Q: The target is the DUF7668 domain-containing protein from Propionibacterium acidifaciens.

Target sequence: MIRNENLPSSLVSSIQRIIDLIVEHNWAELSKDAPNSRVQWADMERELNSYGEDYATLPDDFIEKTHFGRLTSGGYWIDCPLWVVGHKTSDLEVQMEAFQKDSDAKWDIQIDDIRVP

Starting binder sequence: SIDELVKLIEEVLKNPEKLTEETLEKLKELLKKEMEINEKEVIREIIRQLAKRYGSKKSGKLARSLEDSLKKGRKFTPEYVLRQISRYAQIPD

The two are predicted to dock like this:
């Protein structure tokens, strides 16, 4: 059975990229791809290291465990758990918001926090 | 007053259909007014009042999220707090 999720496919792809950069500790590219984030990258690294998990890049079906909704301002809020090796979620999640100027524009993803919910 | 603000927050958390432009603008105005002088003290009082209400999972999750942000030294704006309210109102219990 197919259920249409309300997240555009371009947004799903952008979330994938952002999370993969976080897991890879690629703060230089994150500064370019998520420049309006509210979190400092040093804080992100500290949280990732404090839990000691083997975080993995997002599997193709990650959206099934992701919570999201609409913002009144026209964007989305997204709470995406980090995944670990073995195709399972960890307790840690990335909280972010996404905005788009028009339908062809790159998504402006803003990371708010990384935390256990 | 912060009491008025917290009551409206809890109403929205219990009734997500009340996430209307009117309600969000009222929340934003109350947040701006209360946070004008000392945003962290307002956040602490919101946390305290949310904790006084017995047992709502959404109220507890919001309070814990705000408390975690305080411990991490995050800067609070009315817009950030409003987004957190919207987020936790929409998450299932």
């Amino acid at each position: 059975m197919i259920r249409n999720e309300n997240l555009p496919s371009s947004l799903v792809s952008s979330i994938q990229r952002i999370i993969d950069l976080i897991v890879e500790h690629n703060w230089a590219e994150l500064s370019k791809d998520a420049p309006n984030s509210r979190v400092q990258w040093a804080d992100m690294e500290r949280e990732l290291n404090s839990y000691g998990e083997d975080y993995a890049t997002l599997p193709d079906d990650f959206i099934e465990k992701t919570h999201f909704g609409r913002l009144t301002s026209g964007g989305y809020w997204i709470d995406c758990p980090l995944w670990v090796v073995g195709h399972k979620t960890s307790d840690l999640e990335v909280q972010m918001e996404a905005f788009q100027k028009d339908s062809d524009a790159k998504w402006d993803i803003q990371i708010d926090d990384i935390r256990v919910p | 007053s912060i009491d008025e603000l917290v009551k409206l927050i809890e109403e929205v958390l219990k009734n997500p259909e009340k996430l209307t432009e009117e309600t969000l603008e009222k929340l934003k105005e109350l947040l701006k007014k209360e946070m004008e002088i000392n945003e962290k003290e307002v956040i602490r009082e919101i946390i305290r009042q949310l904790a006084k209400r017995y047992g709502s999972k959404k109220s507890g999750k919001l309070a814990r999220s705000l408390e975690d942000s305080l411990k991490k030294g995050r800067k609070f704006t009315p817009e950030y707090v409003l987004r957190q309210i919207s987020r936790y109102a929409q998450i299932p219990d």

A: All structures and binding effects described here come from prediction rather than measurement.

Q: The first variant carries D68S in the binder's fourth helix. What happens?

A: It far outperforms the starting design in silico. With Asp68 the binder has no reliable placement on the target, whereas with Ser68 it settles into one, and the serine hydrogen-bonds to the target's Asp113. A small neutral hydroxyl plausibly suits that carboxylate better than another negative charge does. This variant becomes the template.

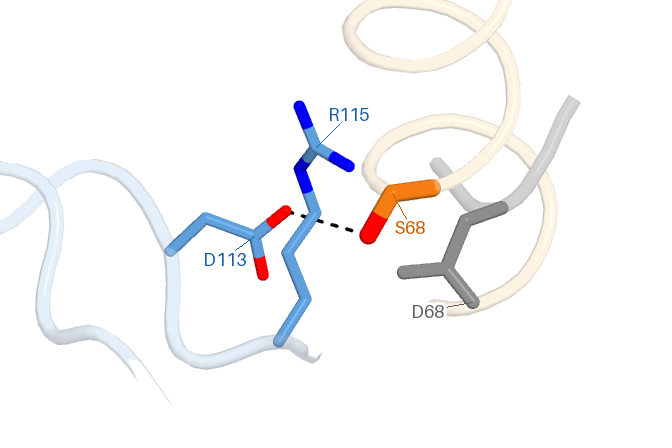
D68S near the target's Asp113 and Arg115, with the old side chain gray, the new one orange and target residues blue. Only one of the repeated predictions is pictured each time, with dashes for its possible hydrogen bonds; the text goes by what most predictions agree on, which may be fewer bonds.

Q: What about I91M, in the loop at the binder's C-terminal end?

A: The predicted effect is strongly negative. Ile91 rests against the target's Met1 and Trp77, but with methionine no dependable complex emerges. Both side chains are hydrophobic, so the compact, branched shape of isoleucine may be what matters. Ile91 stays.

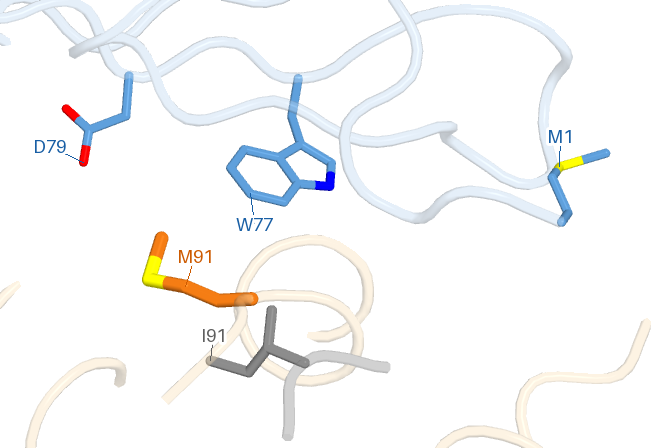
I91M with the target's Met1, Trp77 and Asp79.

Q: And K72R, in the fourth helix?

A: It is predicted to destabilize the complex greatly. The binder's Lys72 forms salt bridges with the target's Glu47 and Asp113 and hydrogen-bonds to the backbone of Ile114. Arginine keeps the charge, yet the binder's placement becomes uncertain, perhaps because the broad guanidinium group fits poorly there. The template is unchanged.

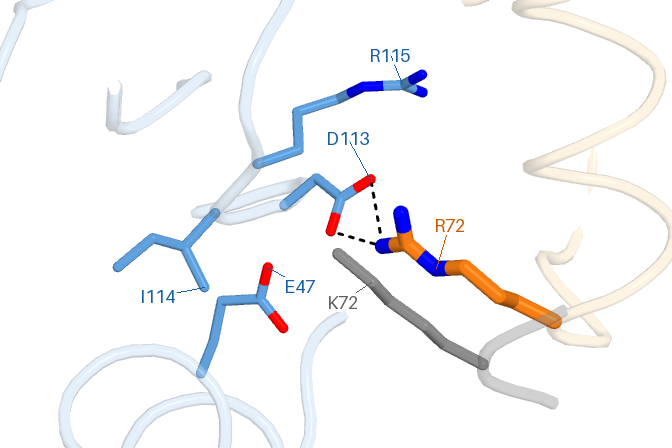
K72R with the target's Glu47, Asp113, Ile114 and Arg115.

Q: How do S65W and S68Q fare together in that helix?

A: They underperform badly in silico and are dropped. In the template, Ser65 only grazes the target's Gln95 and Arg115, while Ser68 bonds to Asp113. The variant has no convincing binding mode. Enlarging both serines may crowd this face of the helix, though neither replacement can be blamed individually.

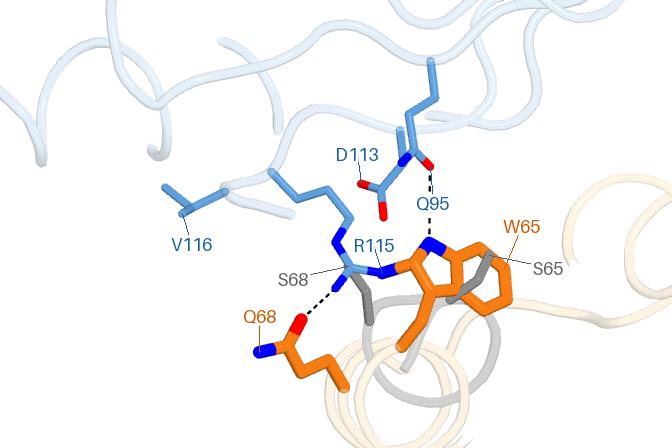
S65W and S68Q with the target's Gln95, Asp113, Arg115 and Val116.

Q: What comes of K72H with Y80W, the latter in the fifth helix?

A: The pair is computed to be highly favorable. The binder's His72 gives up the lysine's salt bridges and backbone bond and leans on the target's Asp43. Tyr80 lay against the target's Arg38 and Asp112, hydrogen-bonding to the arginine; Trp80 still lies against Arg38 but bonds to Asp112. An indole suits this spot, offering a broad face to arginine and an NH to aspartate.

Elsewhere, the binder's Arg87 gains a salt bridge to Asp112, and Leu24 meets the target's Thr72 as Ser86 loses its packing there. The binder's Arg74 also comes near the like-charged Arg38. The credit cannot be divided between the replacements, and both enter the template.

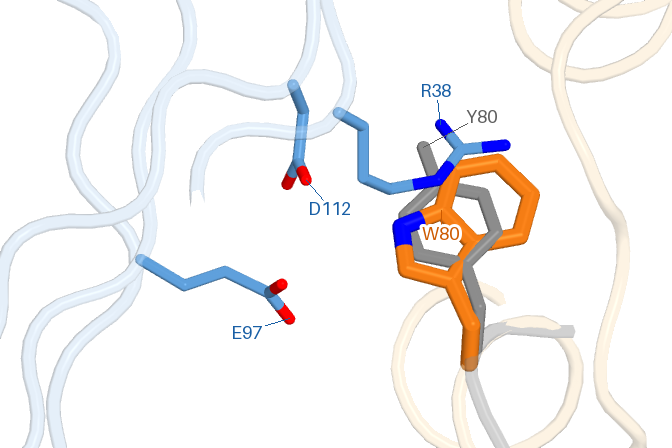
Y80W with the target's Arg38, Glu97 and Asp112.

Q: Next is S68R with I91T. What is the result?

A: The predicted effect is negative. The binder's Arg68 trades the serine's hydrogen bond for a salt bridge to the target's Asp113 and reaches the backbone of Ile114, but it also presses against the positive Arg115. Thr91 hardly reaches the target's Trp77, which isoleucine covered, and the binder's His72 leaves Asp43. Repulsion or lost packing could outweigh the new bonds. Neither replacement is kept.

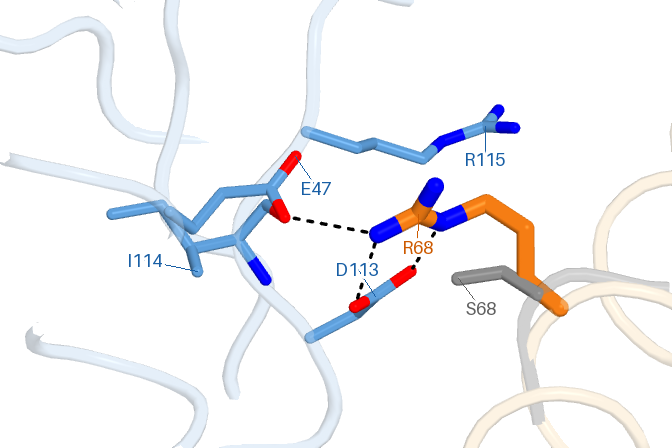
S68R with the target's Glu47, Asp113, Ile114 and Arg115.

Q: What do L24I, in the second helix, and R83K, in the fifth, do?

A: Together they are predicted to destabilize the complex severely, leaving no trustworthy arrangement. In the template, Leu24 touches the target's Thr72, while Arg83 lies along Leu71, Glu97 and Phe99 and pairs with the glutamate's charge. Lysine lacks arginine's flat end, which may matter on that surface, but L24I could also contribute. The template stands.

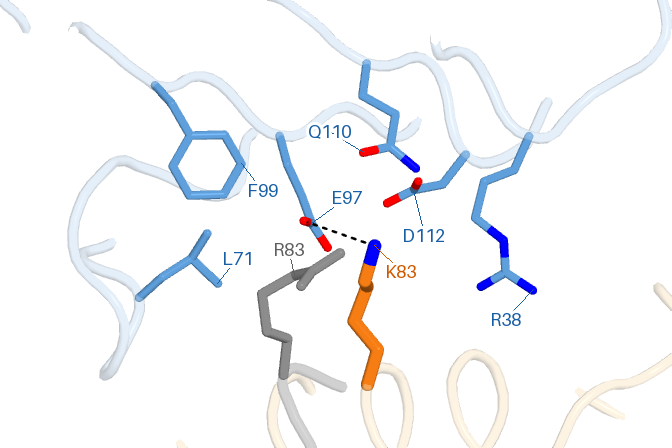
R83K with the target's Arg38, Leu71, Glu97, Phe99, Gln110 and Asp112.

Q: And R87D with Y88F, neighbors in the fifth helix?

A: This is computed to be very unfavorable and is set aside. The binder's Arg87 packs against the target's Trp77, forms salt bridges with Asp79 and Asp112, and bonds to the backbone of Met96. Tyr88 merely brushes the target's Gln95 and Arg115. The variant cannot be placed with confidence. Putting an acid among target acids is the likelier cause, although this pairing does not isolate it.

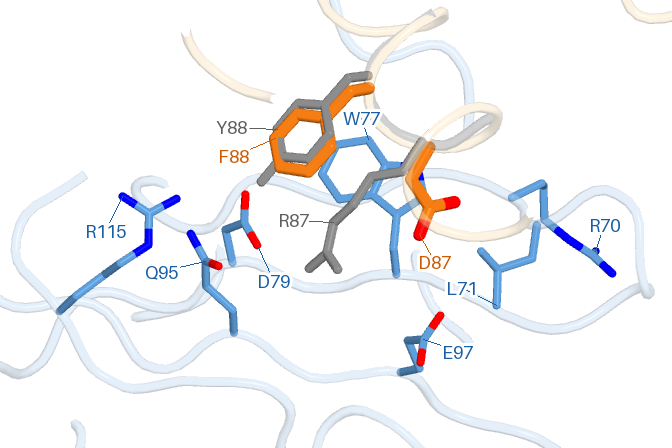
R87D and Y88F laid onto the earlier design's pose, with the target's Arg70, Leu71, Trp77, Asp79, Gln95, Glu97 and Arg115.

Q: What does R83D do on its own?

A: It underperforms the template by a wide margin in silico. The binder's Asp83 still touches the target's Leu71 and finds a hydrogen bond to Ser73, but it no longer reaches Phe99, and the salt bridge to Glu97 gives way to neighboring negative charges. The site appears to want a long, positive side chain, so Arg83 stays.

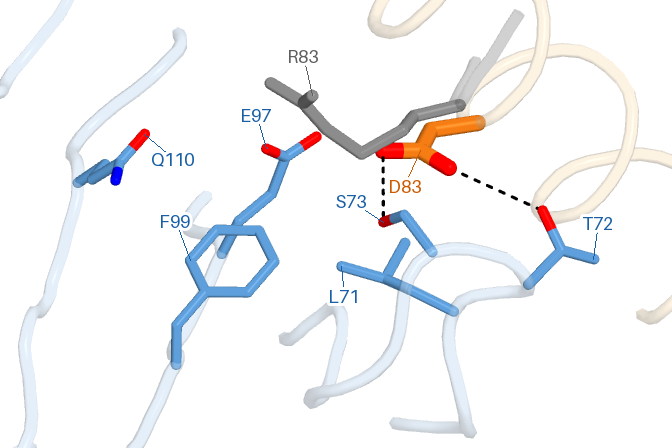
R83D with the target's Leu71, Thr72, Ser73, Glu97, Phe99 and Gln110.

Q: How about R74H, in the loop between the fourth and fifth helices?

A: The predicted effect is about neutral. The binder's Arg74 has a salt bridge to the target's Asp113 and a bond to the backbone of Asp112, but lies against the like-charged Arg38. His74 avoids that repulsion, touches the target's Val39 and hydrogen-bonds to Asp113.

The binder's His72 moves from the target's Asp43 to Glu47 and Ser68 gains contact with Arg115, while Arg87 loses its bridge to Asp112 and Gln90 its bond to the Arg70 backbone. Gains and losses seem to cancel, and the template keeps Arg74.

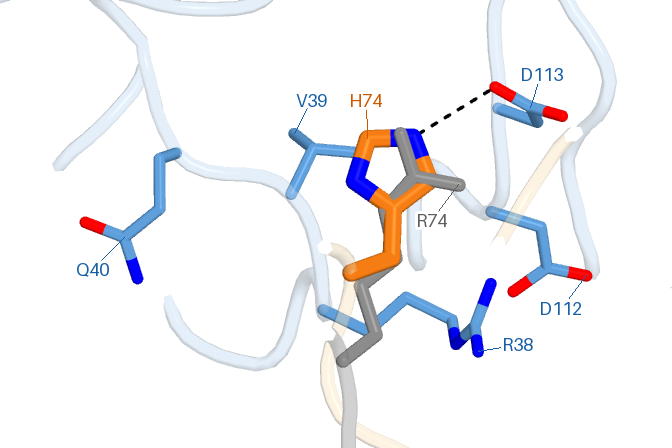
R74H with the target's Arg38, Val39, Gln40, Asp112 and Asp113.

Q: And R74Y at the same position?

A: That replacement is computed to be unfavorable and is not adopted. The binder's Tyr74 sits against the target's Arg38 and Val39 but makes none of arginine's bonds to Asp112 or Asp113. Since histidine holds on to Asp113 and does about as well as arginine, a polar link to that aspartate seems to be what counts.

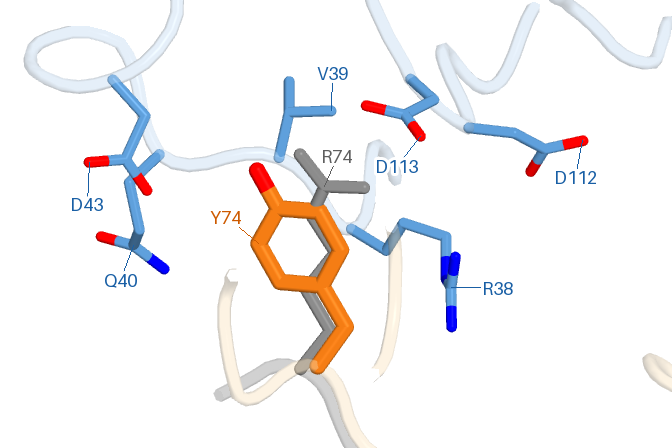
R74Y with the target's Arg38, Val39, Gln40, Asp43, Asp112 and Asp113.

Q: What happens with W80Y plus P92E, the latter in the C-terminal loop?

A: The predicted effect is strongly negative, and the binder shifts on the target. Its Tyr80 packs and bonds with the target's Asp113, leaving the tryptophan's partners Arg38 and Asp112. Pro92 touched the target's Met1; Glu92 instead lies along Arg70, Leu71 and Thr72, with a backbone-to-backbone bond to Arg70.

The binder's Ser65 now bonds to the target's Arg115, Ser68 swaps Asp113 for the Val116 backbone, and Leu24 leaves Thr72. With so much moving, the loss cannot be pinned on either replacement. The template remains as it was.

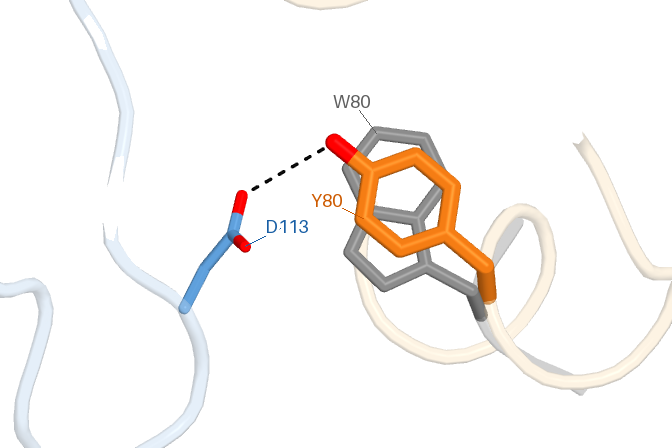
W80Y near the target's Asp113, with the old binder laid onto the new pose.

Q: What about S86E, in the fifth helix?

A: It is predicted to stabilize the complex. The binder's Ser86 scarcely reaches the target's Thr72, whereas Glu86 lies against Leu71 and Thr72 and hydrogen-bonds to both the threonine's side chain and its backbone. The extra length probably lets it span the gap to this target loop. The binder's Arg74 loses some packing on Asp113 but keeps its salt bridge. Glu86 joins the template.

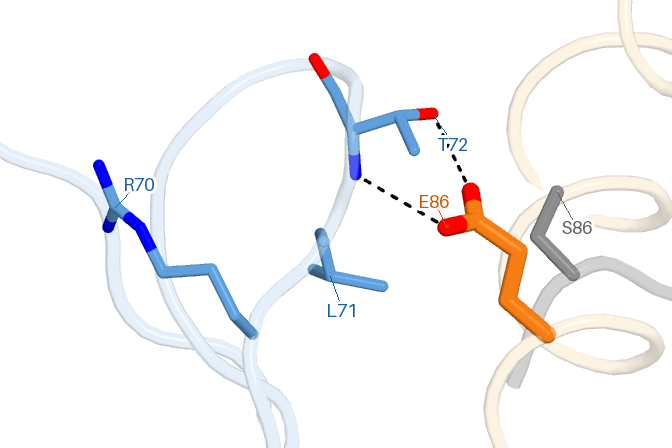
S86E with the target's Arg70, Leu71 and Thr72.

Q: How does S68D combined with R74E fare?

A: It underperforms in silico. The binder's Asp68 and Glu74 form salt bridges with the target's Arg115 and Arg38, respectively. However, Asp68 now sits by the like-charged Asp113, the arginine's bonds to Asp112 and Asp113 are gone, and the binder's Ser69 loses its bond to Arg38. Engaging these target arginines apparently does not make up for abandoning the aspartates. Both replacements are discarded.

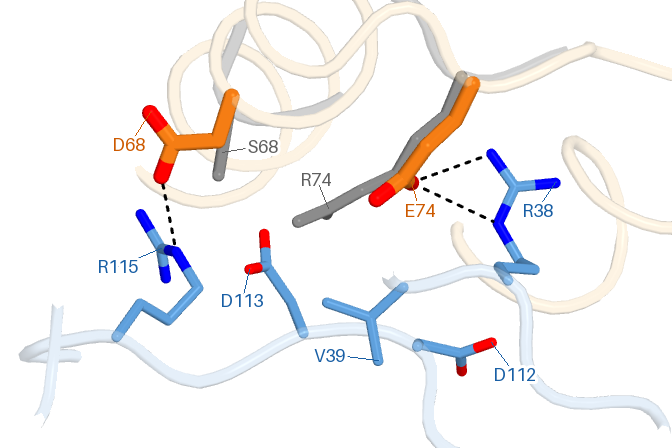
R74E and S68D with the target's Arg38, Val39, Asp112, Asp113 and Arg115.

Q: And R87L with Y88H?

A: The combination is predicted to destabilize the complex. The binder's Leu87 keeps contact with the target's Trp77 and adds Gln95, but cannot make arginine's bonds to Asp79, Asp112 or Met96. Tyr88 hydrogen-bonds to the target's Arg115 in this template, while His88 only skims Gln95. The binder's Gln84 also switches from Glu97 to Gln95, and Trp80 gains packing on Asp112. The added packing seems a poor exchange for the polar bonds, and the template is retained.

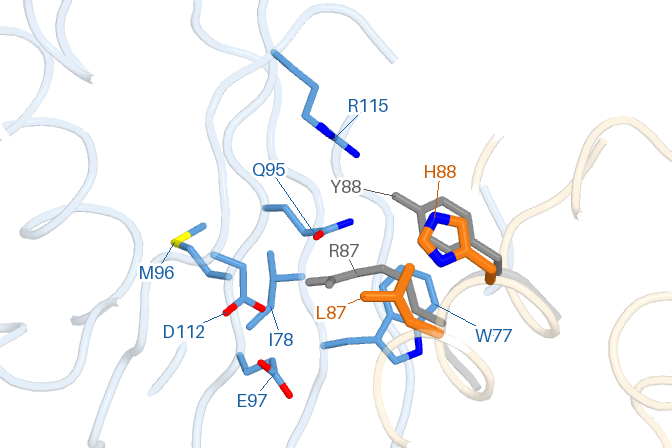
R87L and Y88H with the target's Trp77, Ile78, Gln95, Met96, Glu97, Asp112 and Arg115.

Q: What is the effect of L24N with K75T, the latter in the loop before the fifth helix?

A: In silico, it is roughly level with the template, which stays. The binder's Asn24 hydrogen-bonds to the target's Thr72 where leucine packed against it, plausibly an even trade. Binder position 75 bonds to the target's Arg38 through its own backbone, which threonine does just as lysine did.

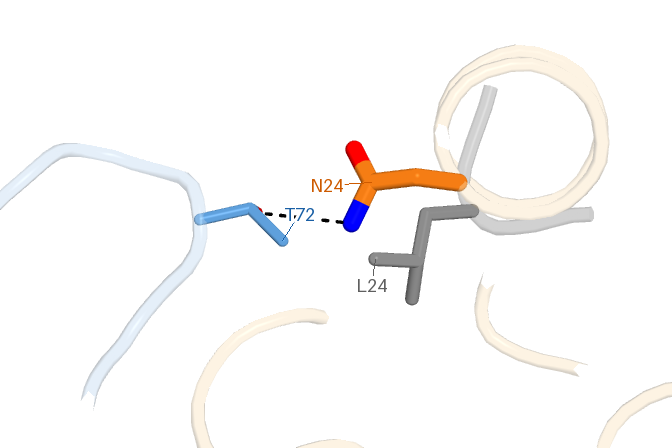
L24N with the target's Thr72.

Q: What about K61H, in the fourth helix?

A: The computed effect is negligible. Both Lys61 and His61 of the binder make only glancing contact with the target's Arg115, so there is probably little to gain or lose. Lys61 is kept.

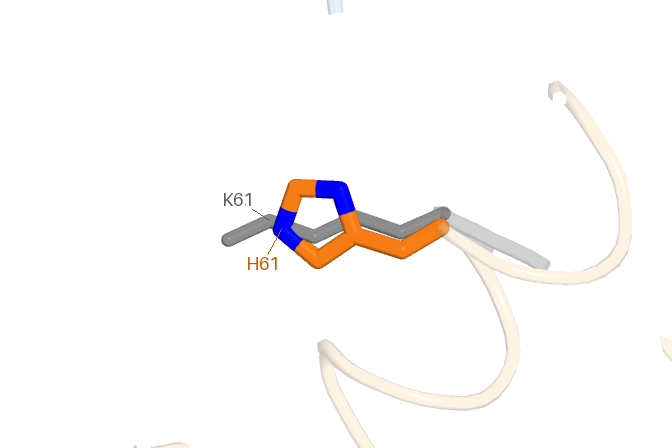
K61H, with no target residue close enough to be drawn.

Q: And R83Q together with R87A?

A: They are computed to be highly unfavorable, with no credible complex remaining. The binder's Arg83 and Arg87 supply salt bridges to the target's Glu97, Asp79 and Asp112, along with packing on Leu71, Phe99 and Trp77. Neutral, shorter side chains probably cannot anchor the helix on this patch, though each replacement's share is unknown. Both arginines stay.

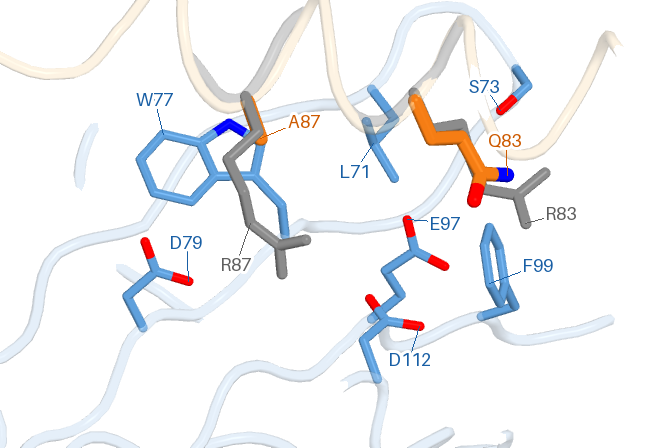
R87A and R83Q laid onto the earlier design's pose, with the target's Leu71, Ser73, Trp77, Asp79, Glu97, Phe99 and Asp112.

Q: Which design comes out best overall?

A: The template carrying D68S, K72H, Y80W and S86E. It far outperforms the starting design in silico, and its interface is predicted with confidence.

Final binder sequence: SIDELVKLIEEVLKNPEKLTEETLEKLKELLKKEMEINEKEVIREIIRQLAKRYGSKKSGKLARSLESSLKHGRKFTPEWVLRQIERYAQIPD

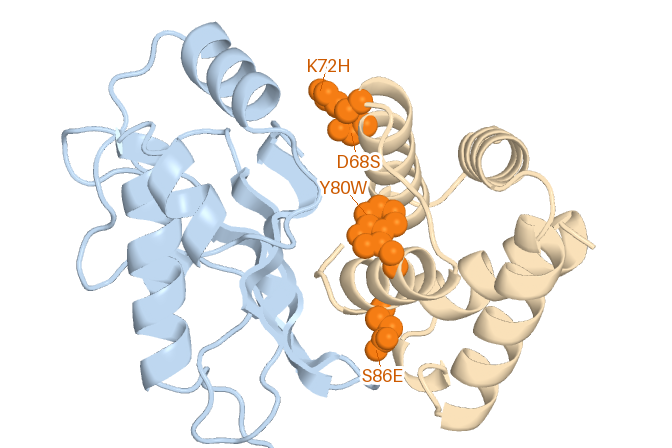
The whole final complex, with the target pale blue, the binder pale orange and side chains that differ from the start as orange spheres.

Q: What does this target want from a binder?

A: The predictions favor a fifth helix that lays arginines across the target's acidic and hydrophobic residues: Arg83 on Glu97, Leu71 and Phe99, and Arg87 on Asp79, Asp112 and Trp77. Every variant altering either does worse, though only position 83 is changed alone. Around them, the binder does best with a glutamate at 86 reaching the target's Thr72, a branched hydrophobic isoleucine at 91 on Trp77, and Trp80 by Arg38 and Asp112, whose benefit is seen together with His72.

Toward the target's Asp113, the predictions favor a small neutral serine at binder position 68 and a hydrogen-bond donor, arginine or histidine, at 74. Binder positions 24, 61 and 75 tolerate the replacements tried.

They argue against acids facing the target's carboxylates, added bulk around binder positions 65 and 68, and trading polar anchors for packing alone. Even similar side chains call for caution, since K72R and I91M each bring a large predicted loss.